Target: DUF1858 domain-containing protein, from Bacillota (the sequence shown may be one domain of it).

Target sequence: MKKITENTKIIEVLKMDPNTAEIFFEFGMHCIGCPHASGESLGQASRAHGVDTDLLIEKLNEYFSH

Starting binder, an antibody Fv with a heavy chain (HC) and a light chain (LC), each numbered sequentially: VH: QVQLQESGPGLVKPSETLSLTCTVSGGSISSRRYTWGWIRQPPGKGLEWIGSINHSGITRYNPSLKSRVTISVDTSKNQFSLKMNSMTAADTAVYYCARIALLRPSRKHGRGVFVFEYWGQGTLVTVSS VL: QSALTQPPSVSGAPGQRVAISCTGSSANIGFRVNVHWYQQLPRTAPKLLIYGTYNRPSGVPDRFSGSQSGTSASLVITGLQPEDEADYFCQSFDYGQNTRVFGTGTKVTVL

The two are predicted to dock like this:
């Protein structure tokens, strides 16, 4: 299984499991259907929203059992 | 086991602000694992999610209520609160607080899902006019 | 803030099987977002009954089961008992509206 990093794109995570949309929601991430949001990396999106990137990545890797 | 208890006035006048507090016991509101939410149920109707707050203070609100809702946390008292401005008769409801948790099934892949895990008993808020 | 659609009521005799549908859209259930179920006994707070579409938390009898297909989910109660008389709500996440959504609720009556 691929480890999720700050360089992983939001769209890649959503393709892996659409239920991850709620994880992004919990971190204050914007509309997932927006063209710019789904093409961004986790690092880019986190910075844009003032989100704790390390915690987001930790939660996503925990979700996928990494 | 964690327990949640709502407190606040049961009667609010039209146009005034509702203020409710949820006291958490048997667990820490600061835990990085949980989010804390408010849900309401008008008499004879279904459930409506109001909003939530996580351990970092990030809030999320139901878009239909966002303009008049504020959720906050007081870690020193192990409490979180709801303020809702401009109350009307349509806001008469039982208000619940709840812990939102990422639960993992015992199934093969073990992926977690967010649920309203534990709920308070609820408090009726009547908007009289 | 569209709700998930449930039948207003279903009924059955003790021992029978009842099923409750929960219909959403391509932005939630149809996008394979999981569905959760809550039981609300009379004059009580809701309690988690089924999560992640299929899973029972500890203490929930195995006569409760859930499933999901297409834009719909289903809660099935087999061996219906008088204590199952309650309101049942489904819940999911709508990624189009970016919000948590509940179903309209179903009252189960035990005859």
């Amino acid at each position: 299984m691929k480890k999720i990093t700050e360089n992983t794109k939001i769209i890649e995570v959503l393709k892996m499991d659409p239920n991850t949309a709620e994880i992004f929601f919990e971190f204050g991430m914007h509309c997932i259907g927006c063209p710019h949001a789904s093409g961004e990396s986790l690092g880019q999106a986190s910075r844009a929203h003032g989100v704790d990137t390390d915690l987001l990545i930790e939660k996503l890797n925990e979700y996928f059992s990494h | 086991q964690v327990q949640l208890q709502e407190s606040g006035p049961g009667l609010v006048k039209p146009s005034e602000t509702l203020s409710l507090t949820c006291t958490v016991s048997g667990g820490s509101i600061s835990s990085r694992r949980y989010t804390w939410g408010w849900i309401r149920q008008p008499p004879g109707k279904g459930l409506e999610w109001i909003g939530s707050i996580n351990h970092s203070g990030i809030t999320r609100y139901n878009p239909s209520l966002k303009s008049r809702v504020t959720i906050s946390v007081d870690t020193s008292k192990n409490q979180f609160s709801l303020k809702m401005n401009s109350m009307t008769a349509a806001d008469t409801a039982v208000y619940y607080c709840a812990r939102i948790a990422l639960l993992r099934p015992s199934r093969k892949h073990g992926r977690g899902v967010f649920v309203f895990e534990y709920w308070g008993q609820g408090t009726l808020v009547t908007v009289s006019s | 803030q569209s709700a998930l659609t449930q039948p207003p009521s279903v009924s059955g005799a003790p021992g029978q099987r009842v099923a409750i549908s929960c219909t959403g859209s391509s932005a939630n259930i149809g996008f394979r977002v999981n569905v959760h179920w809550y039981q609300q006994l009379p004059r009580t707070a809701p309690k988690l009954l089924i999560y992640g579409t299929y899973n029972r938390p500890s203490g929930v009898p195995d006569r409760f089961s859930g499933s999901q297909s297409g834009t719909s989910a289903s809660l099935v109660i087999t061996g219906l008992q008088p204590e199952d008389e309650a309101d049942y709500f489904c819940q999911s996440f709508d990624y189009g509206q970016n919000t948590r959504v509940f179903g309209t609720g179903t009252k189960v009556t035990v005859l």

Everything below, structures and outcomes alike, is computed by models; none of it has been measured in an experiment.

## Step 1: LC F93L

Problem: If LC F93L were made, would predicted binding to the target suffer?

Solution: No, it is expected to hold steady, and the parent sequence stays as it is. F93 sits in CDR-L3 against target A21, E22 and F25, and L93 touches the same three residues. Leucine is smaller and not aromatic but still greasy, which probably suits this patch well enough. Some heavy-chain contacts fade in the model, including those of HC R111 with target Y63 and F64, without a clear cost.

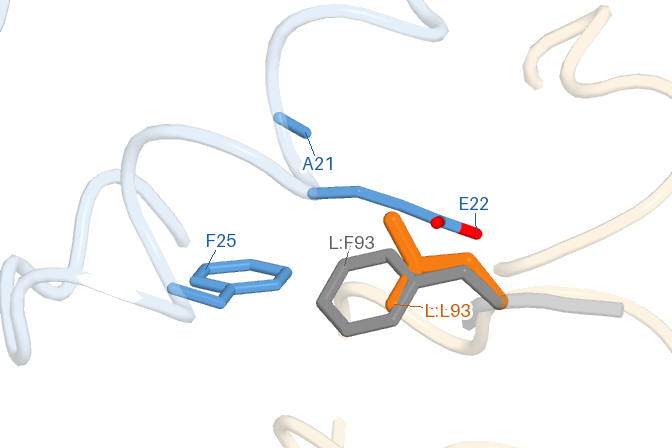
Close-up of LC F93L with target A21, E22 and F25; the old side chain is gray, the new one orange and the target's residues blue. In every panel, a dashed line is a polar contact in that particular model; a bond that most other predictions lack is treated as absent in the text.

## Step 2: HC R111Y with LC F31T

Problem: Is the variant carrying HC R111Y and LC F31T predicted to bind the target more strongly?

Solution: No, it appears to bind more weakly, so the parent sequence is kept. In CDR-H3, R111 forms a salt bridge with target D17 and lies against Y63 and F64; Y111 keeps only the Y63 contact. In CDR-L1, F31 covers target P18, whereas T31 has no lasting contact. A likely reason is the lost charge pairing and greasy contact, but the two mutations came together and their shares can't be separated.

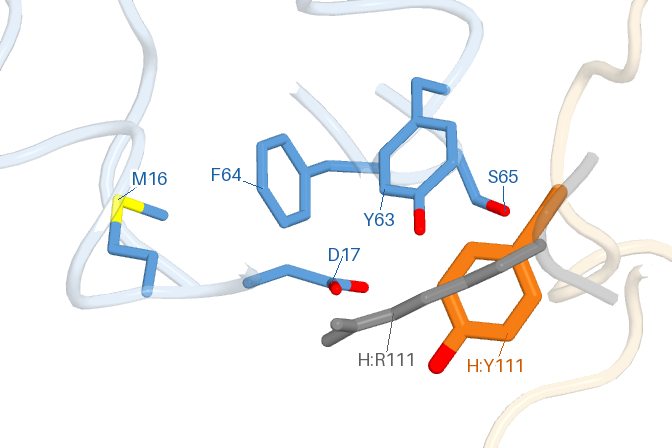
Close-up of HC R111Y with target M16, D17, Y63, F64 and S65.

## Step 3: HC T35Y, N54D and R111N

Problem: Is the combined effect of HC T35Y, N54D and R111N on predicted affinity positive, negative, or null?

Solution: Negative; the parent sequence carries on. In the parent, T35 in CDR-H1 hydrogen-bonds to target E26, N54 in CDR-H2 uses its side chain to hydrogen-bond to E26's backbone, and R111 pairs with D17. The model can't place the triple variant reliably, so its new contacts are unknown. Charge offers one plausible reason: N54D adds a negative group near E26, and R111N removes the positive partner of D17. No single mutation can be blamed.

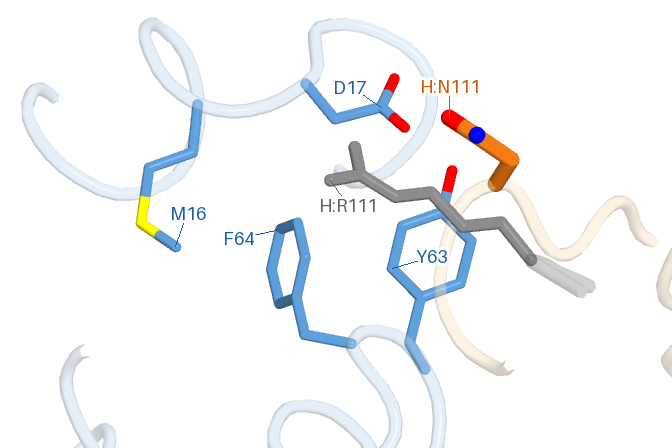
Close-up of HC R111N, the variant laid onto the earlier design's pose, with target M16, D17, Y63 and F64.

## Step 4: LC F31I with V33H

Problem: I wonder if you could help me understand the effect of LC F31I and V33H on how well the binder is predicted to recognise the target.

Solution: Predicted recognition suffers, and the parent sequence is retained. Both residues are in CDR-L1. F31 rests on target P18; I31 leaves it and only grazes N19. H33 meets N19 as lightly as V33 did. Nearby, LC N34 loses its backbone hydrogen bond to N19 and LC F93 loses A21, while LC Y95 gains contacts with N19 and E22. The gains apparently don't make up for the losses, though the pair hides which mutation matters more.

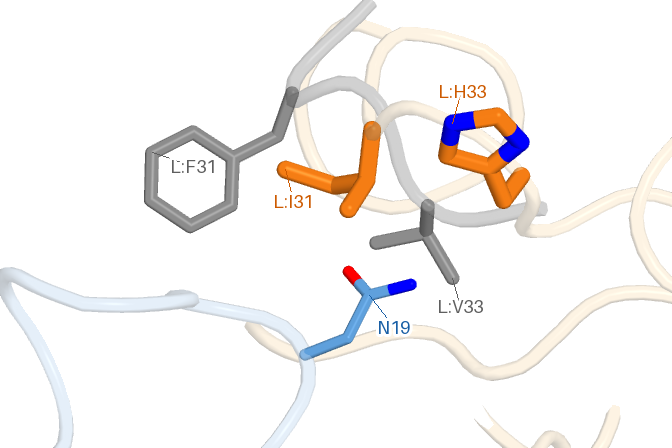
Close-up of LC F31I and V33H, the old binder laid onto the new pose, with target N19.

## Step 5: LC N98Y

Problem: Does LC N98Y weaken or strengthen predicted binding to the target?

Solution: Neither; it's steady, and the parent sequence doesn't change. N98, in CDR-L3, touches target F25. Y98 keeps that contact, reaches H30 and I32 as well, and hydrogen-bonds to the backbone of M29. That looks like a richer interface, yet the prediction doesn't improve, and the contacts don't say why.

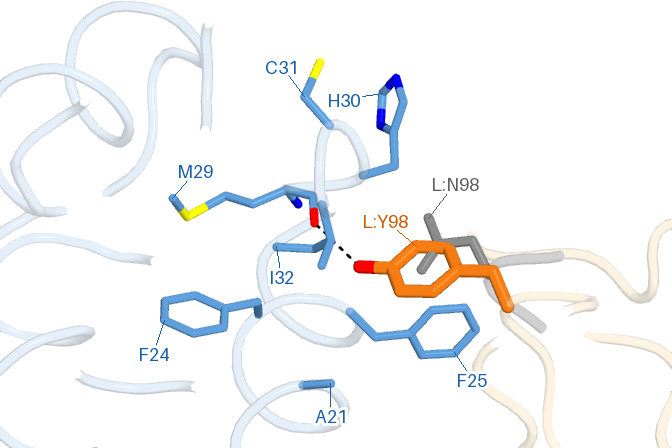
Close-up of LC N98Y with target A21, F24, F25, M29, H30, C31 and I32.

## Step 6: HC F114R

Problem: How would predicted binding to the target shift if the binder took on HC F114R?

Solution: It would likely weaken, so the parent sequence stands. F114, in CDR-H3, lies across target E22, I23 and E26. R114 gains a salt bridge with E26 but gives up E22 and I23. Around it, HC T35 loses its hydrogen bond to E26, HC I58 loses F27 and LC R100 loses F25. The new charge pair probably can't repay the lost greasy contact, and here a single mutation is responsible.

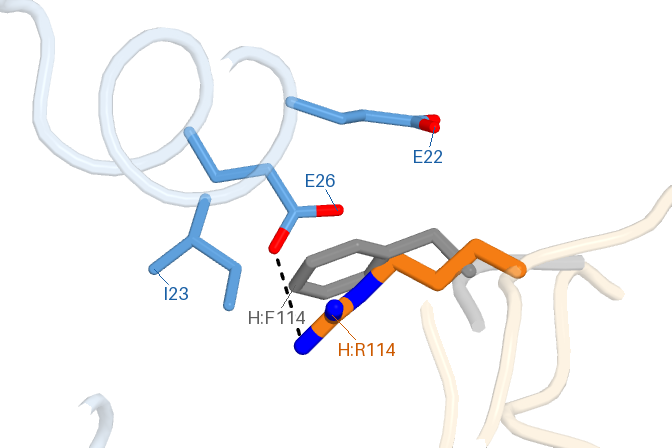
Close-up of HC F114R with target E22, I23 and E26.

## Step 7: HC R60M and F114S with LC R100S

Problem: If HC R60M, HC F114S and LC R100S were made together, would predicted binding to the target suffer?

Solution: Yes, it would suffer badly, and the parent sequence is kept. In the parent, HC R60 in CDR-H2 hydrogen-bonds to the backbone of target F25 and G28, HC F114 covers E22, I23 and E26, and LC R100 in CDR-L3 forms salt bridges with E22 and E26. The variant has no trustworthy modelled position. Replacing an aromatic ring and a charged side chain with two small serines probably leaves much of this surface unanswered, but the three effects can't be divided.

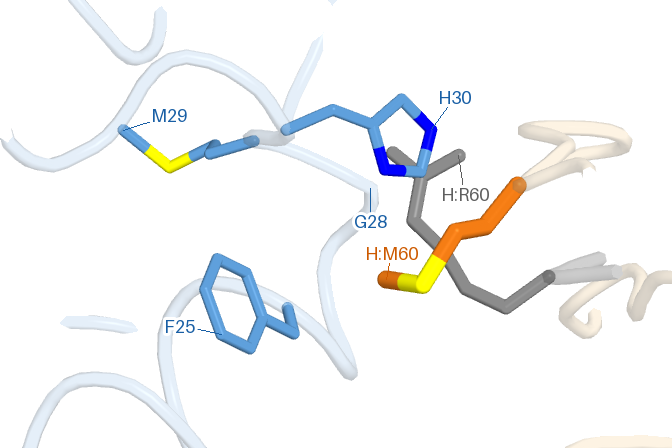
Close-up of HC R60M with target F25, G28, M29 and H30.

## Step 8: HC R104Y and R111W with LC F93R

Problem: Is the variant with HC R104Y, HC R111W and LC F93R predicted to bind the target more strongly?

Solution: No, it appears to bind more weakly; the parent sequence continues. There, HC R104 in CDR-H3 hydrogen-bonds to the backbone of target E62, HC R111 pairs with D17, and LC F93 sits on A21, E22 and F25. The variant's placement is too uncertain to read new contacts from it. Losing the positive charge opposite D17 is a plausible contributor, though any of the three mutations could be at fault.

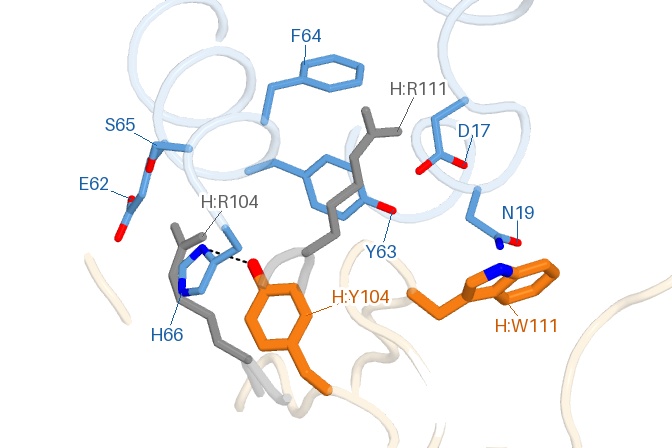
Close-up of HC R104Y and R111W with target D17, N19, E62, Y63, F64, S65 and H66.

## Step 9: LC N34Y, T99A and R100K

Problem: Is the effect of LC N34Y, T99A and R100K on predicted affinity positive, negative, or null?

Solution: Negative, and the parent sequence remains. In CDR-L1, N34 hydrogen-bonds through its backbone to target N19; Y34 holds no lasting contact. In CDR-L3, A99 loses T99's faint touch on F25, and K100 keeps the salt bridges with E22 and E26 but no longer touches F25. The whole modelled pose also shifts, with a few new heavy-chain contacts. The loss of the N19 and F25 contacts may explain the result, without showing which mutation drives it.

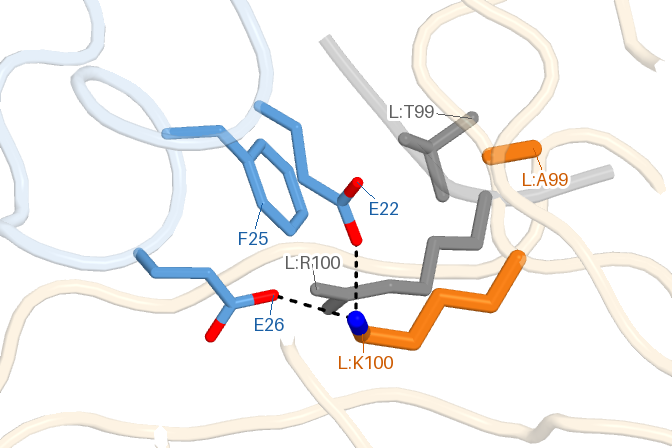
Close-up of LC R100K and T99A with target E22, F25 and E26.

## Step 10: LC F31L, F93S and R100G

Problem: I wonder if you could help me understand the effect of LC F31L, F93S and R100G on how well the binder is predicted to recognise the target.

Solution: Predicted recognition suffers severely, so the parent sequence is unchanged. It has F31 on target P18, F93 on A21, E22 and F25, and R100 paired with E22 and E26. The variant can't be placed with confidence. G100 has no charge to offer the two glutamates and S93 is small and polar, which probably hurts, but the blame stays shared.

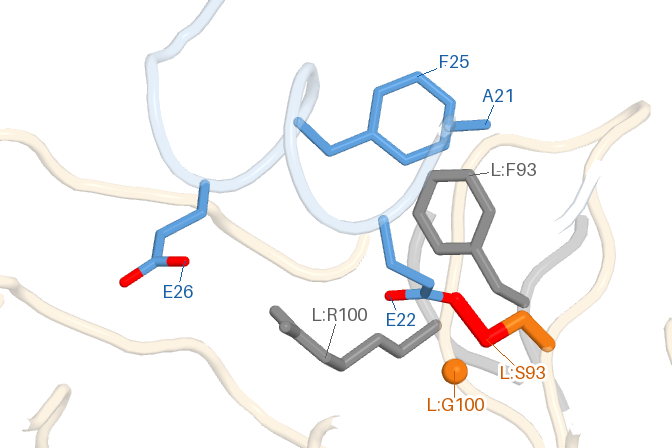
Close-up of LC F93S and R100G with target A21, E22, F25 and E26.

## Step 11: LC G96I

Problem: Does LC G96I weaken or strengthen predicted binding to the target?

Solution: Strengthens, and G96I joins the parent sequence. G96, in CDR-L3, has no lasting target contact, and I96 only just meets target G33. Elsewhere, HC R104 gains contact with H66. Added greasy surface near G33 may help, but contacts this slight don't fully explain the gain.

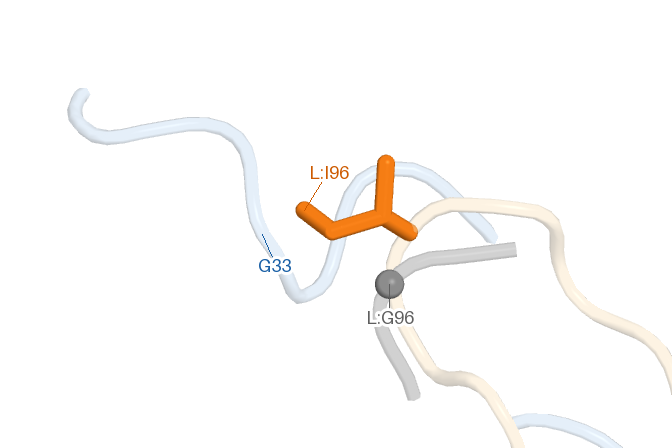
Close-up of LC G96I with target G33.

## Step 12: HC R60N with LC V33L and Y95S

Problem: How would predicted binding to the target shift if the binder took on HC R60N, LC V33L and LC Y95S?

Solution: It would probably strengthen, and all three mutations are carried forward. In CDR-H2, N60 keeps the hydrogen bond to the backbone of target F25 and adds one to H30, while losing G28. In CDR-L1, L33 settles on P18 and N19, where V33 only brushed N19. In CDR-L3, S95 touches G33 more lightly than Y95 did. HC L102 and R104 lose contact with Y63. The new contacts of N60 and L33 may outweigh these losses, but the three mutations weren't tried apart.

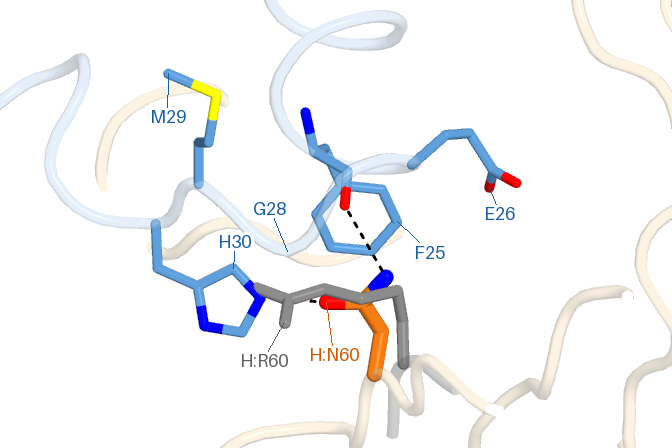
Close-up of HC R60N with target F25, E26, G28, M29 and H30.

## Step 13: LC R100K

Problem: If LC R100K were made, would predicted binding to the target suffer?

Solution: Yes, it would suffer, and the parent sequence keeps R100. K100 retains both salt bridges, with target E22 and E26, but loses the contact with F25; HC T35 also drops its contact with E26. Since the charge is unchanged, arginine's extra contact with F25 is the likelier difference. This mutation stands alone, so the result belongs to it.

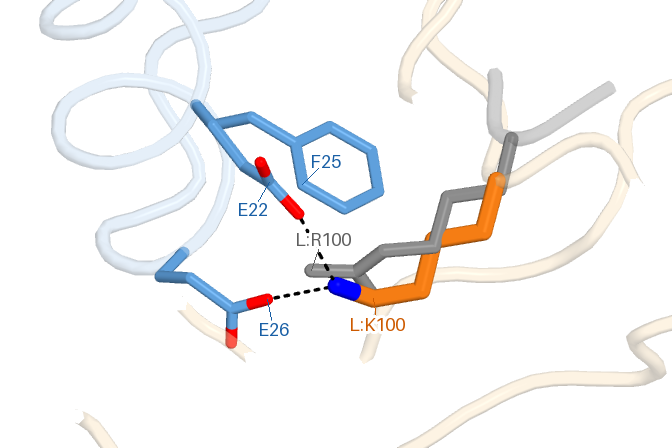
Close-up of LC R100K with target E22, F25 and E26.

## Step 14: HC G112F

Problem: Is the HC G112F variant predicted to bind the target more strongly?

Solution: No, it appears comparable, and the parent sequence keeps G112. This CDR-H3 residue grazes target Y63, and F112 does no more than that. The large ring seems to find little to rest on in this model, which fits the flat result.

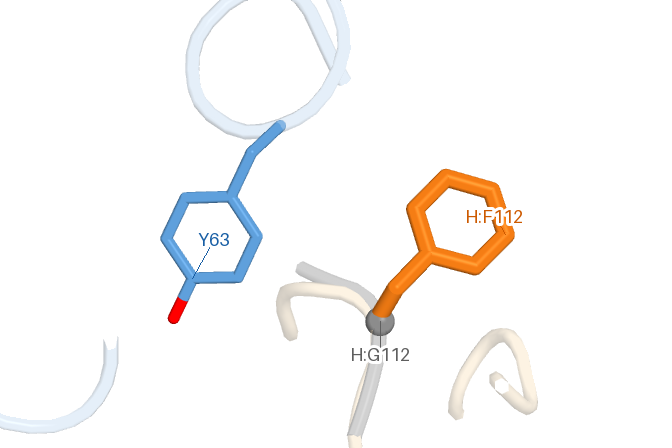
Close-up of HC G112F with target Y63.

## Step 15: HC R104K with LC F93W

Problem: Is the effect of HC R104K and LC F93W on predicted affinity positive, negative, or null?

Solution: Strongly negative; the parent sequence is kept. K104 still touches target E62 but loses R104's hydrogen bond to its backbone. W93 keeps E22 and F25 but loses A21. Nearby, LC N98 lets go of H30 and LC R100 of F25. New heavy-chain contacts with K59, E62 and Y63 don't rescue the prediction. The bulkier tryptophan may disturb its neighbours, but the pair leaves that unproven.

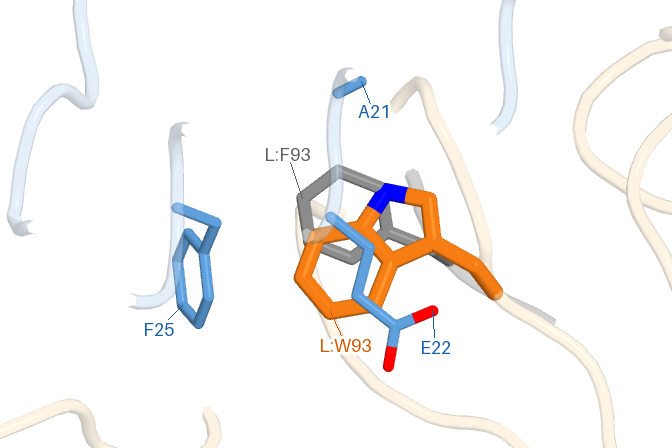
Close-up of LC F93W with target A21, E22 and F25.

## Step 16: HC L102S with G112F

Problem: I wonder if you could help me understand the effect of HC L102S and G112F on how well the binder is predicted to recognise the target.

Solution: Predicted recognition improves, and both mutations are adopted. Both sit in CDR-H3. S102 just reaches target K59, where L102 had no lasting contact. F112 now lies against I23, K59, E62 and Y63, a much broader contact than G112 made. G112F alone left the prediction flat, so the gain needs L102S, either by itself or in partnership; perhaps the smaller serine lets the ring settle. L102S was never tried alone.

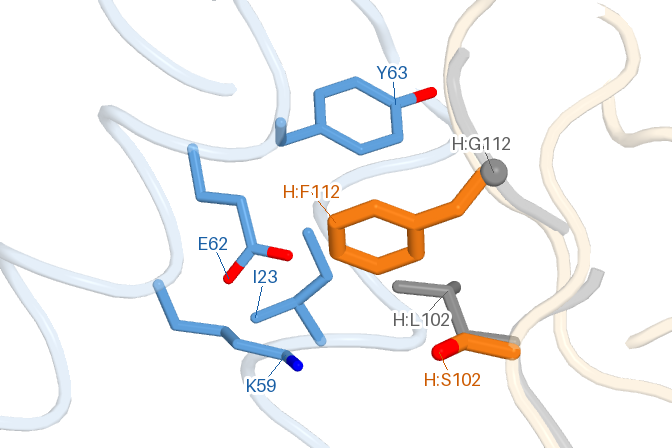
Close-up of HC G112F and L102S with target I23, K59, E62 and Y63.

## The overall best design

The best design is the last one adopted. It carries HC R60N, L102S and G112F with LC V33L, Y95S and G96I, and is predicted to be far better than the start.

Final binder: VH: QVQLQESGPGLVKPSETLSLTCTVSGGSISSRRYTWGWIRQPPGKGLEWIGSINHSGITNYNPSLKSRVTISVDTSKNQFSLKMNSMTAADTAVYYCARIASLRPSRKHGRFVFVFEYWGQGTLVTVSS VL: QSALTQPPSVSGAPGQRVAISCTGSSANIGFRLNVHWYQQLPRTAPKLLIYGTYNRPSGVPDRFSGSQSGTSASLVITGLQPEDEADYFCQSFDSIQNTRVFGTGTKVTVL

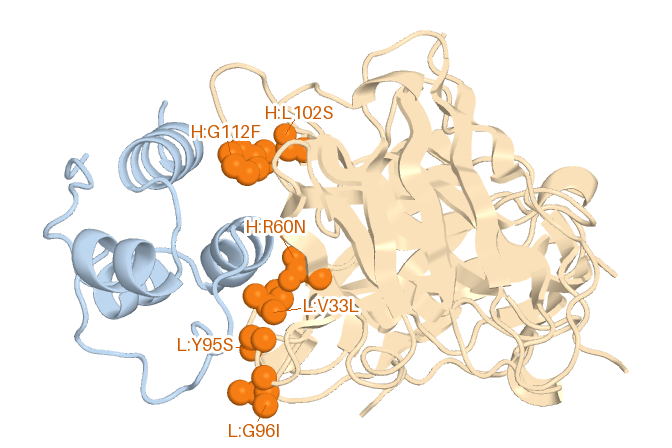
The whole final complex, target pale blue and binder pale orange, with the side chains that differ from the start as orange spheres.

## What this target wants

The predictions favor a greasy core edged with well-placed charge. At HC 114, keep an aromatic side chain over target E22, I23 and E26; arginine there is predicted to weaken binding even with a new salt bridge. At LC 93, phenylalanine or leucine serves about equally, while serine, arginine and tryptophan appear only in weaker combinations. At LC 100, arginine is favored: it pairs with E22 and E26 and also touches F25, which lysine doesn't manage.

HC R111 opposite D17, HC R104 at E62's backbone, and LC F31 on P18 also look worth keeping, though every change to them came with others. HC 60 accepts asparagine, which reaches F25 and H30, and LC 33 accepts leucine, but that evidence comes from one shared step. Isoleucine at LC 96 is favored on its own. Phenylalanine at HC 112 is favored only alongside serine at HC 102.

Avoid trading the greasy or positively charged anchors for small polar residues, and don't count on extra contacts alone to improve a design, as LC N98Y shows.